Antibody substitutions against a phage tail assembly protein

The binder covers a compact surface of this phage tail assembly protein: a pair of strands, the loop joining them and the start of a helix. It is an antibody Fv, with residues numbered sequentially along each chain.

Target: MEKVTVKLSRSYQGHDGTFDSVTLREPTYKEIFIDGLGEPQQWQPAPDGSNVLITLPDVVDDYVRKLAVTPTADNLSTLGVRDALAVGRAVLSFFQELPARETPRTGSSSASDGTQVASS

Starting design: VH: QVQLQQSGAEVKKPGESLKISCKGSGYRFTLSDIGWVRQMPGKGLEWMGIIYTSDSDTRYSPSFQGQVTISADKSISTAYMQWSSLKASDTAMYYCARIRKAISVNPEYPFFLPMDIWGQGTMVTVSS VL: DIQMTQSPSTLSASVGDRVTITCRASQSILISLAWYQQKPGKAPKLLIYQASKLQSGVPSRFSGSESGTEFTLTISSLQPDDFATYYCQQYFSLPFTFGQGTKLEIK

A model of the two together, with the target as the first chain:
């Protein structure tokens, strides 16, 4: 199970002492689909024809409450804006696709005639 | 459990004042907004207005501007609708509904979301 | 204001039928269209948002589609629980506006 630790810009007083980092666990299938928390961001079309990514703050907060391991979420309400946004970004990071890994190439490996192969 | 609980039914006479309530629970009140909808007996749904719960700013449908006052007390997670002087034509069911907030990464236009959770309604009857 | 014209006003159908209800916007609303179901004496319930996305907990026999300013709610195989009044609503701009409603009746 993946965890993300967010180093904070300063120490804060928590329920069980000071803390300077927040550790979040990854969400489960049950939390996302069965409990219906869903995704914290959506794509929507804009009037100019572009697509815009919108963020749902209540969903981000729901995930913080579920995912915060150390410290628990009741310690986080007083985080400064920089640190609060960093925790929010960590929640969003669980929903980003991993970068595509290079796969073995198929077909002819010959670069002798006319084809540029990036792996030379 | 996300819920919107509305105050009980009201029977009033023309000219009386009234304030009805809509209390949210099971979610953070200020991370969503509240819309109000009227349904006259045997009729369809009419959108009345929205209150932005973080700062109590409001926007009314033109048909309802100046006819009602929408307000909120975020310290108790409650939105209100009030009339200073009821008319018989105010007889209707009144619903509150949650509208989730949306934040755009590149905010050039306002984006709205639908009314996803509804209160049970408050029946208001105004008769002589 | 954006007007939503909903048709038909009343629709009679039998259990198992495929049913469509249509809503037309007076101007572009992109995909900012919701469908609600309301049973007698009950509050409306969100079924579809973004024209075609199912709200959590809504049966998959419900679907929505759009073409320009025309929006359609489809129930693929009508069940007894589906007899209700259905409303479309735009949430593209304020003031939000509803269609007039479609009462779906048995037979």
């Amino acid at each position: 199970m993946e965890k993300v630790t967010v180093k904070l810009s300063r120490s804060y007083q928590g329920h069980d002492g000071t803390f300077d980092s927040v550790t979040l666990r990854e969400p489960t299938y049950k939390e996302i689909f069965i409990d219906g928390l869903g995704e914290p961001q959506q794509w929507q079309p804009a009037p100019d024809g572009s697509n815009v990514l919108i963020t749902l703050p209540d969903v981000v907060d729901d995930y913080v409450r579920k995912l915060a391991v150390t410290p628990t979420a009741d310690n986080l309400s007083t985080l400064g804006v920089r640190d609060a946004l960093a925790v929010g970004r960590a929640v969003l990071s669980f929903f980003q696709e991993l970068p595509a890994r290079e796969t073995p190439r198929t077909g002819s490996s010959s670069a002798s005639d006319g084809t540029q192969v990036a792996s030379s | 459990q996300v819920q919107l609980q509305q105050s009980g039914a009201e029977v009033k006479k023309p000219g009386e004042s009234l304030k009805i309530s809509c209390k949210g629970s099971g979610y953070r009140f200020t991370l969503s907004d509240i819309g109000w909808v009227r349904q006259m007996p045997g009729k369809g749904l009419e959108w009345m207005g929205i209150i932005y719960t973080s700062d109590s700013d409001t926007r009314y449908s033109p048909s309802f501007q100046g006819q009602v006052t929408i307000s909120a007390d975020k310290s108790i997670s409650t939105a209100y609708m009030q009339w200073s002087s009821l008319k018989a034509s105010d007889t209707a069911m009144y619903y509150c509904a949650r509208i989730r907030k949306a934040i755009s990464v590149n905010p050039e236009y306002p984006f709205f979301l639908p009314m996803d959770i509804w209160g049970q309604g408050t029946m208001v009857t105004v008769s002589s | 204001d954006i007007q939503m014209t909903q048709s038909p006003s009343t629709l009679s159908a039998s259990v198992g039928d495929r049913v469509t209800i249509t809503c037309r916007a007076s101007q572009s609303i992109l995909i900012s269209l919701a469908w609600y179901q309301q049973k007698p004496g009950k509050a409306p319930k969100l079924l579809i948002y973004q024209a075609s996305k199912l709200q959590s907990g809504v049966p998959s026999r419900f679907s929505g589609s759009e073409s320009g300013t025309e929006f359609t709610l489809t129930i693929s195989s009508l069940q007894p629980d589906d007899f209700a009044t259905y409303y479309c609503q735009q949430y593209f701009s304020l003031p939000f506006t509803f269609g007039q409603g479609t009462k779906l009746e048995i037979k």

All structures and outcomes here come from computed models and their interface scores, with nothing measured experimentally. Each trial modifies the best design so far, the incumbent, and is judged against it.

Trial 1. Problem: What do heavy S104W+L113N do in CDR-H3? Solution: Predicted affinity falls sharply. Ser104 grazes the target's Val52, Leu53 and Ile54, while Leu113 lies lightly against its strands and Leu56. The variant cannot be placed reliably. Tryptophan may be too bulky here, but this pair cannot separate the two effects.

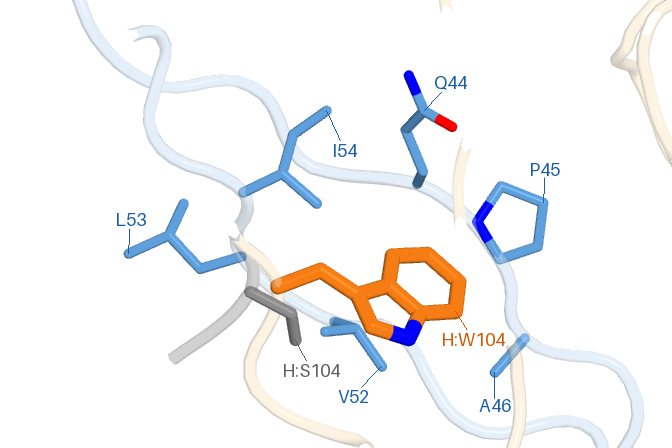
Heavy S104W, overlaid on the earlier pose near target Val52, Leu53 and Ile54, with the old side chain gray, the new one orange and target residues blue. Dashes in these pictures mark polar contacts in a single prediction; the text follows the consensus of the predictions, so the two can differ.

Trial 2. Problem: How do light L30I+I31V fare in CDR-L1? Solution: They are predicted to be severely damaging. Leu30 rests against the target's Pro45, Ala46 and Pro47, and Ile31 against Pro45. After the change, no convincing pose emerges. The new side chains remain hydrophobic, so this proline-rich patch may be sensitive to shape and reach.

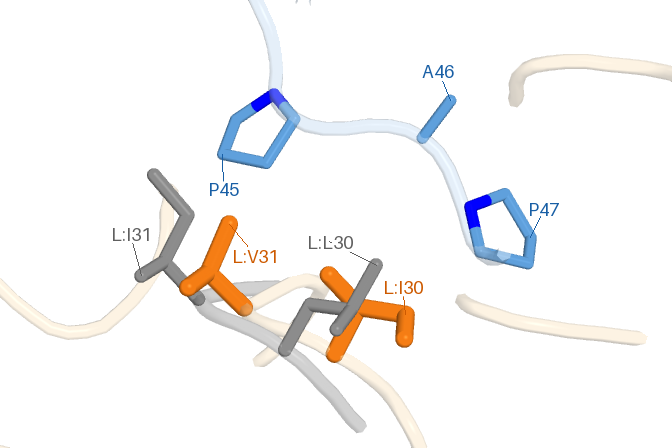
Light L30I+I31V beside target Pro45, Ala46 and Pro47.

Trial 3. Problem: What follows from heavy Y52D in CDR-H2? Solution: Predicted affinity is essentially unchanged, and the incumbent stays. Neither tyrosine nor aspartate makes lasting contact with the target, which probably explains why such different chemistry matters so little.

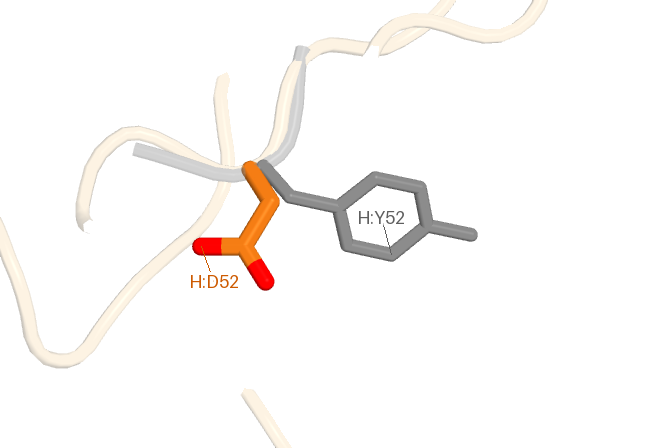
Heavy Y52D, with the old binder overlaid on the new pose and no target residue close enough to draw.

Trial 4. Problem: What happens with heavy I103N+N106F in CDR-H3? Solution: The variant is inferior by the score. Asn103 keeps isoleucine's backbone hydrogen bond to target Thr55 and its packing against Pro57, although a polar amide may suit that ring less well. Phe106 loses asparagine's light touch on target Val52. Either substitution could be responsible.

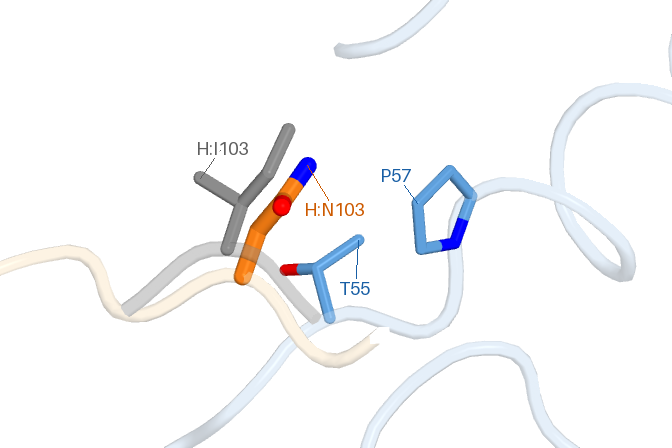
Heavy I103N beside target Thr55 and Pro57.

Trial 5. Problem: What is the effect of heavy V105D+D116N in CDR-H3? Solution: Predicted affinity rises, and this becomes the incumbent. Val105 only brushes target Leu53, whereas Asp105 packs against it and forms a backbone-to-backbone hydrogen bond. Position 116 has no stable target contact in either form. Closer pairing with the target strand is a plausible cause, though neither substitution is tested alone.

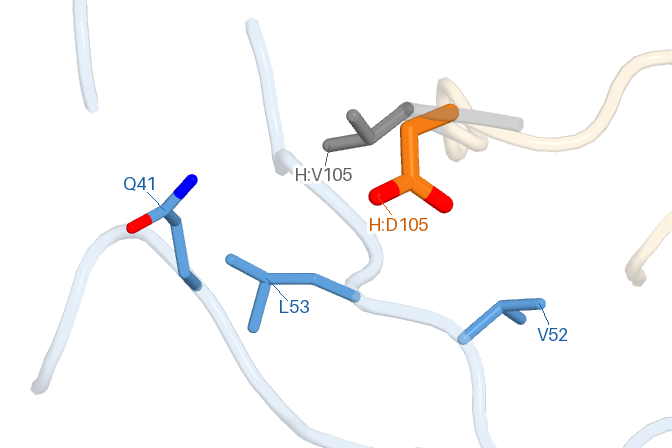
Heavy V105D near target Gln41, Val52 and Leu53.

Trial 6. Problem: How does heavy S104G compare? Solution: It is predicted to be damaging. Serine skims the target's Val52, Leu53 and Ile54, but glycine reaches only Val52. Removing the side chain may cost a little packing and loosen the loop where it runs along the strand.

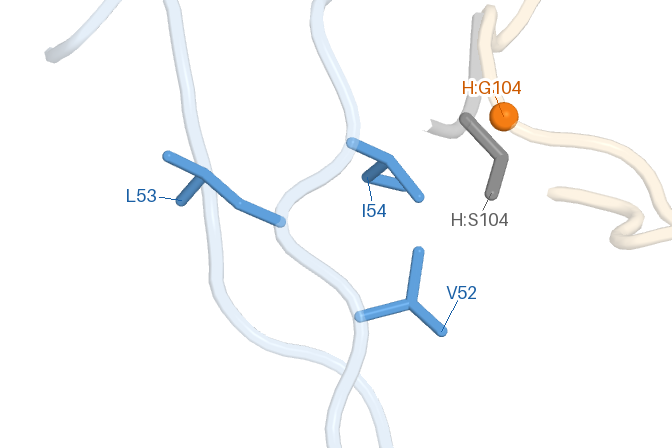
Heavy S104G beside target Val52, Leu53 and Ile54.

Trial 7. Problem: What do heavy R100P+K101P do in CDR-H3? Solution: Predicted affinity falls. Pro100 cannot replace arginine's salt bridge to target Asp58, and heavy Arg28 also loses its bridge to Asp61. Pro101 sits closer against target Pro57 than lysine does, and new hydrogen bonds join heavy Asn116 to Asp58 and light Tyr49 to Gln42. These gains apparently fail to offset the lost charge pairs or possible loop strain.

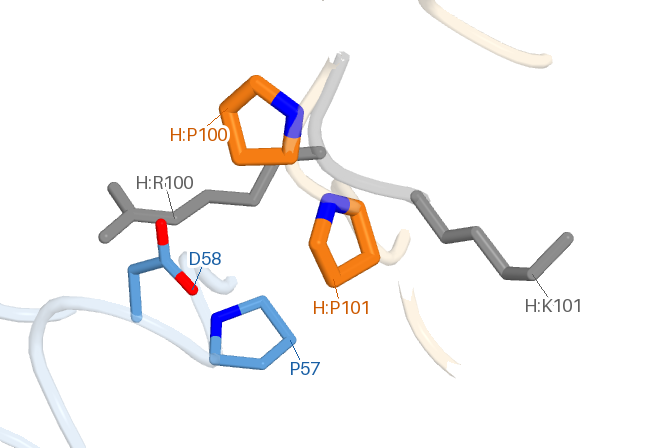
Heavy R100P+K101P near target Pro57 and Asp58, with the old binder overlaid on the new pose.

Trial 8. Problem: What comes of heavy D105Y + light Q50T? Solution: The incumbent remains superior by the score. Tyr105 gives up aspartate's backbone hydrogen bond and packing with target Leu53. In CDR-L2, Thr50 loses glutamine's faint contact with target Gln42, Trp43 and Gln44. Heavy Arg100 and Ala102 gain packing, but the lost strand pairing may matter more.

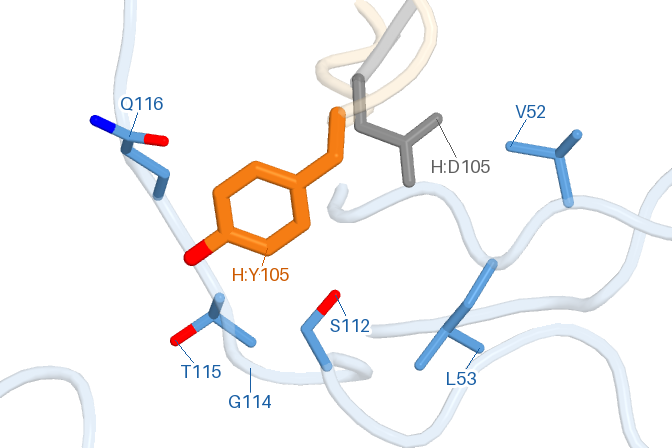
Heavy D105Y with target Val52, Leu53, Thr115 and Gln116.

Trial 9. Problem: How do heavy S104K+F112N fare in CDR-H3? Solution: Predicted affinity drops steeply. Ser104 lightly touches the target strand, Phe112 has no persistent target contact, and the variant's placement is uncertain. Phe112 might support the loop internally. Still, tryptophan, glycine and lysine at 104 all appear in inferior designs, suggesting that serine's size suits this spot.

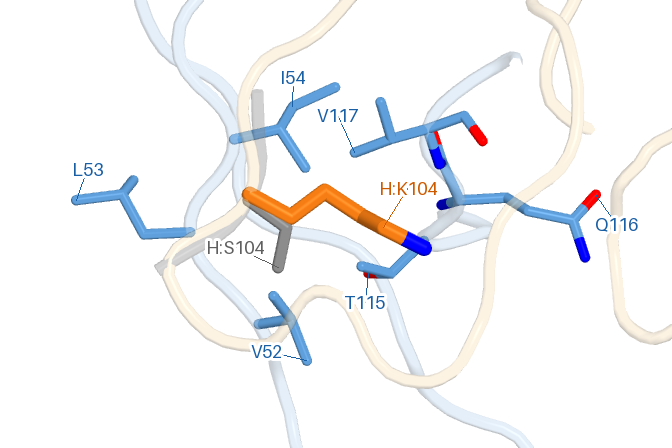
Heavy S104K near target Val52, Leu53 and Ile54.

Trial 10. Problem: What changes with heavy L31I + light F92L? Solution: The pair is predicted to be tolerated, with no clear gain, so the incumbent stays. In CDR-H1, Ile31 keeps leucine's packing against target Pro57 and Asp58 but misses Asp61. In CDR-L3, Leu92 loses phenylalanine's contact with target Pro47. Heavy Arg28 and Asn106 also shed packing. The contacts do not explain why these losses cost so little.

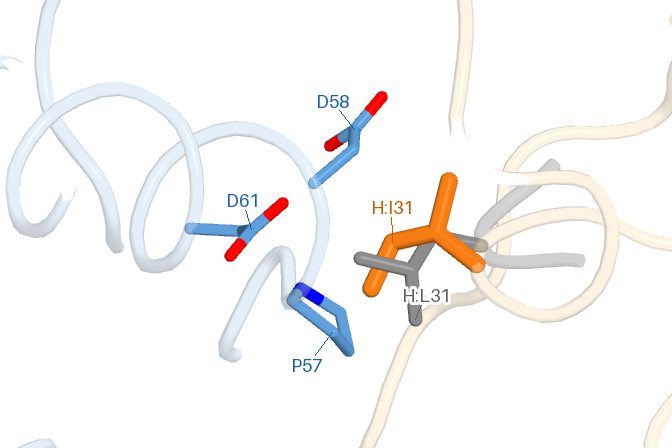
Heavy L31I beside target Pro57, Asp58 and Asp61.

Trial 11. Problem: What does heavy L113N do alone? Solution: It is predicted to be advantageous and joins the incumbent. Leucine grazes the target's Gln42, Gln44 and Leu56, while asparagine grazes only Gln42 and Leu56. No new contact explains the gain, though a polar group may suit this loosely packed spot. The result points toward Trp104 as the trouble in trial 1, albeit on a different background.

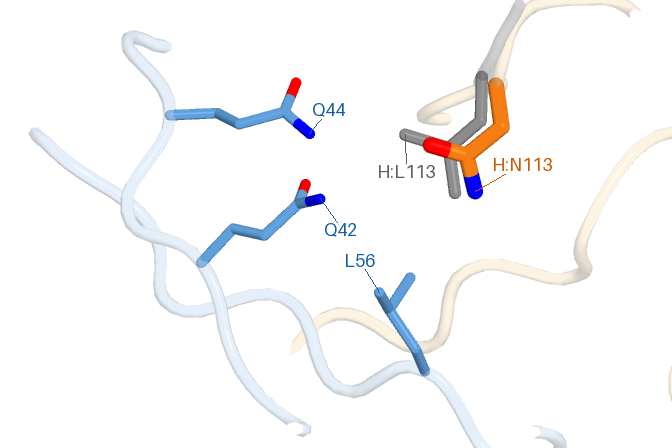
Heavy L113N near target Gln42, Gln44 and Leu56.

Trial 12. Problem: What is the outcome of heavy Y52D+E108K? Solution: The variant is superior by the score and becomes the incumbent. Neither position holds a target contact before or after. Elsewhere, heavy Asp105 gains packing and a hydrogen bond to the backbone of target Leu53, and heavy Tyr109 bonds to Asp48, while heavy Arg98 loses a salt bridge to Asp58. Since Y52D alone was neutral earlier, E108K is the likelier contributor. Glu108 lies near target Asp48 in the starting model, so reversing its charge may ease repulsion.

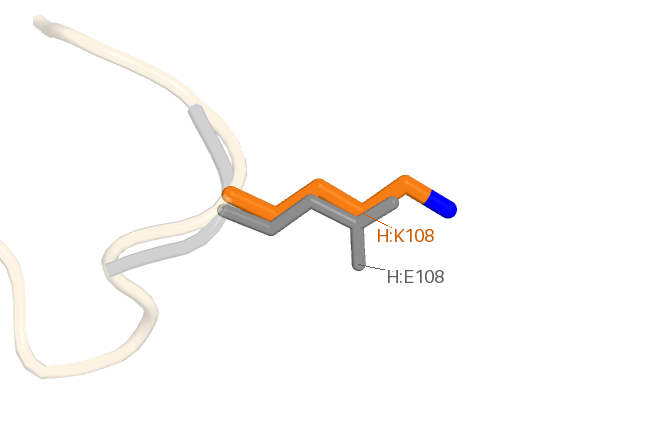
Heavy E108K, with no target residue close enough to draw.

Trial 13. Problem: What results from heavy D105W+F111Q in CDR-H3? Solution: Predicted affinity falls a long way. Phe111 spans the target's Gln44, Pro45, Ala46, Val52 and Ile54, whereas glutamine retains only Ile54. Trp105 forfeits aspartate's hydrogen bonds to Leu53, and heavy Tyr109 loses its bond to Asp48. Poorer cover of the hydrophobic patch and lost strand pairing probably both contribute.

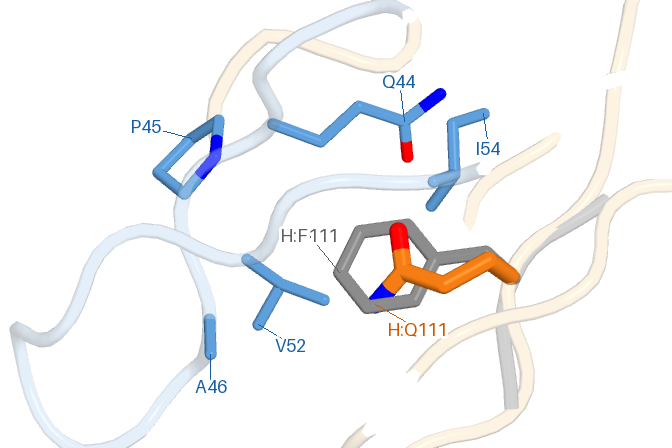
Heavy F111Q with target Gln44, Pro45, Ala46, Val52 and Ile54.

Trial 14. Problem: How do heavy R28Q+A102E compare? Solution: They are predicted to be highly damaging. In CDR-H1, Arg28 forms a salt bridge with target Asp61, despite the like-charged Arg65 nearby. In CDR-H3, Ala102 skims target Ile54, Thr55 and Leu56. The variant has no dependable pose, but glutamine cannot form that bridge, and glutamate may fit poorly against a largely nonpolar stretch.

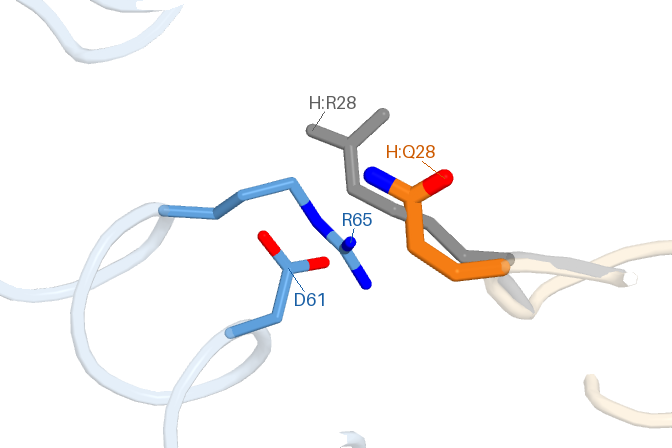
Heavy R28Q, overlaid on the earlier pose near target Asp61 and Arg65.

The best design is the trial 12 incumbent, carrying heavy Y52D+V105D+E108K+L113N+D116N and an unchanged light chain. Its predicted affinity is far above the starting design's, and the modelled interface is moderately confident.

Final design: VH: QVQLQQSGAEVKKPGESLKISCKGSGYRFTLSDIGWVRQMPGKGLEWMGIIDTSDSDTRYSPSFQGQVTISADKSISTAYMQWSSLKASDTAMYYCARIRKAISDNPKYPFFNPMNIWGQGTMVTVSS VL: DIQMTQSPSTLSASVGDRVTITCRASQSILISLAWYQQKPGKAPKLLIYQASKLQSGVPSRFSGSESGTEFTLTISSLQPDDFATYYCQQYFSLPFTFGQGTKLEIK

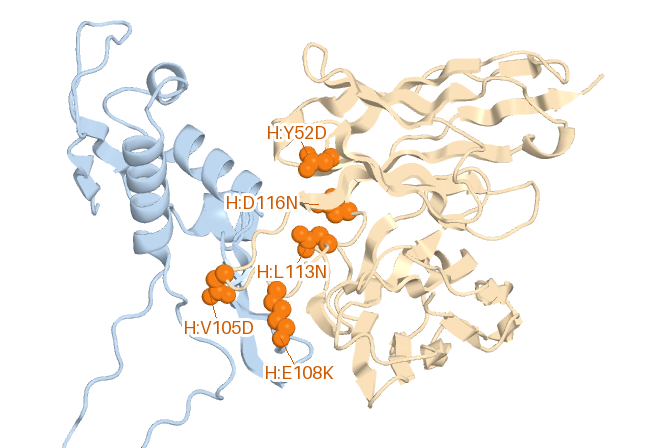
The final complex, with the target pale blue, the binder pale orange and side chains that differ from the start as orange spheres.

What does this target want from a binder? The predictions favor a CDR-H3 that runs along its strand, with heavy Ile103 and Asp105 bonding to the backbone of target Thr55 and Leu53, and a small serine between them. The target's patch from Pro45 to Pro47, with Val52 and Ile54, is best covered by aromatic heavy Tyr109 and Phe111 and aliphatic light Leu30 and Ile31. Its acidic Asp58 and Asp61 call for positive partners, heavy Arg100 and Arg28. At the margins, the models prefer asparagine at heavy 113 and probably lysine at 108.

Although most of the evidence comes from paired substitutions, the predictions argue against glycine or long side chains at heavy 104, aromatics at 105, prolines at 100 and 101, glutamate at 102, reshaping the CDR-L1 pair, and giving up heavy Phe111 or either arginine.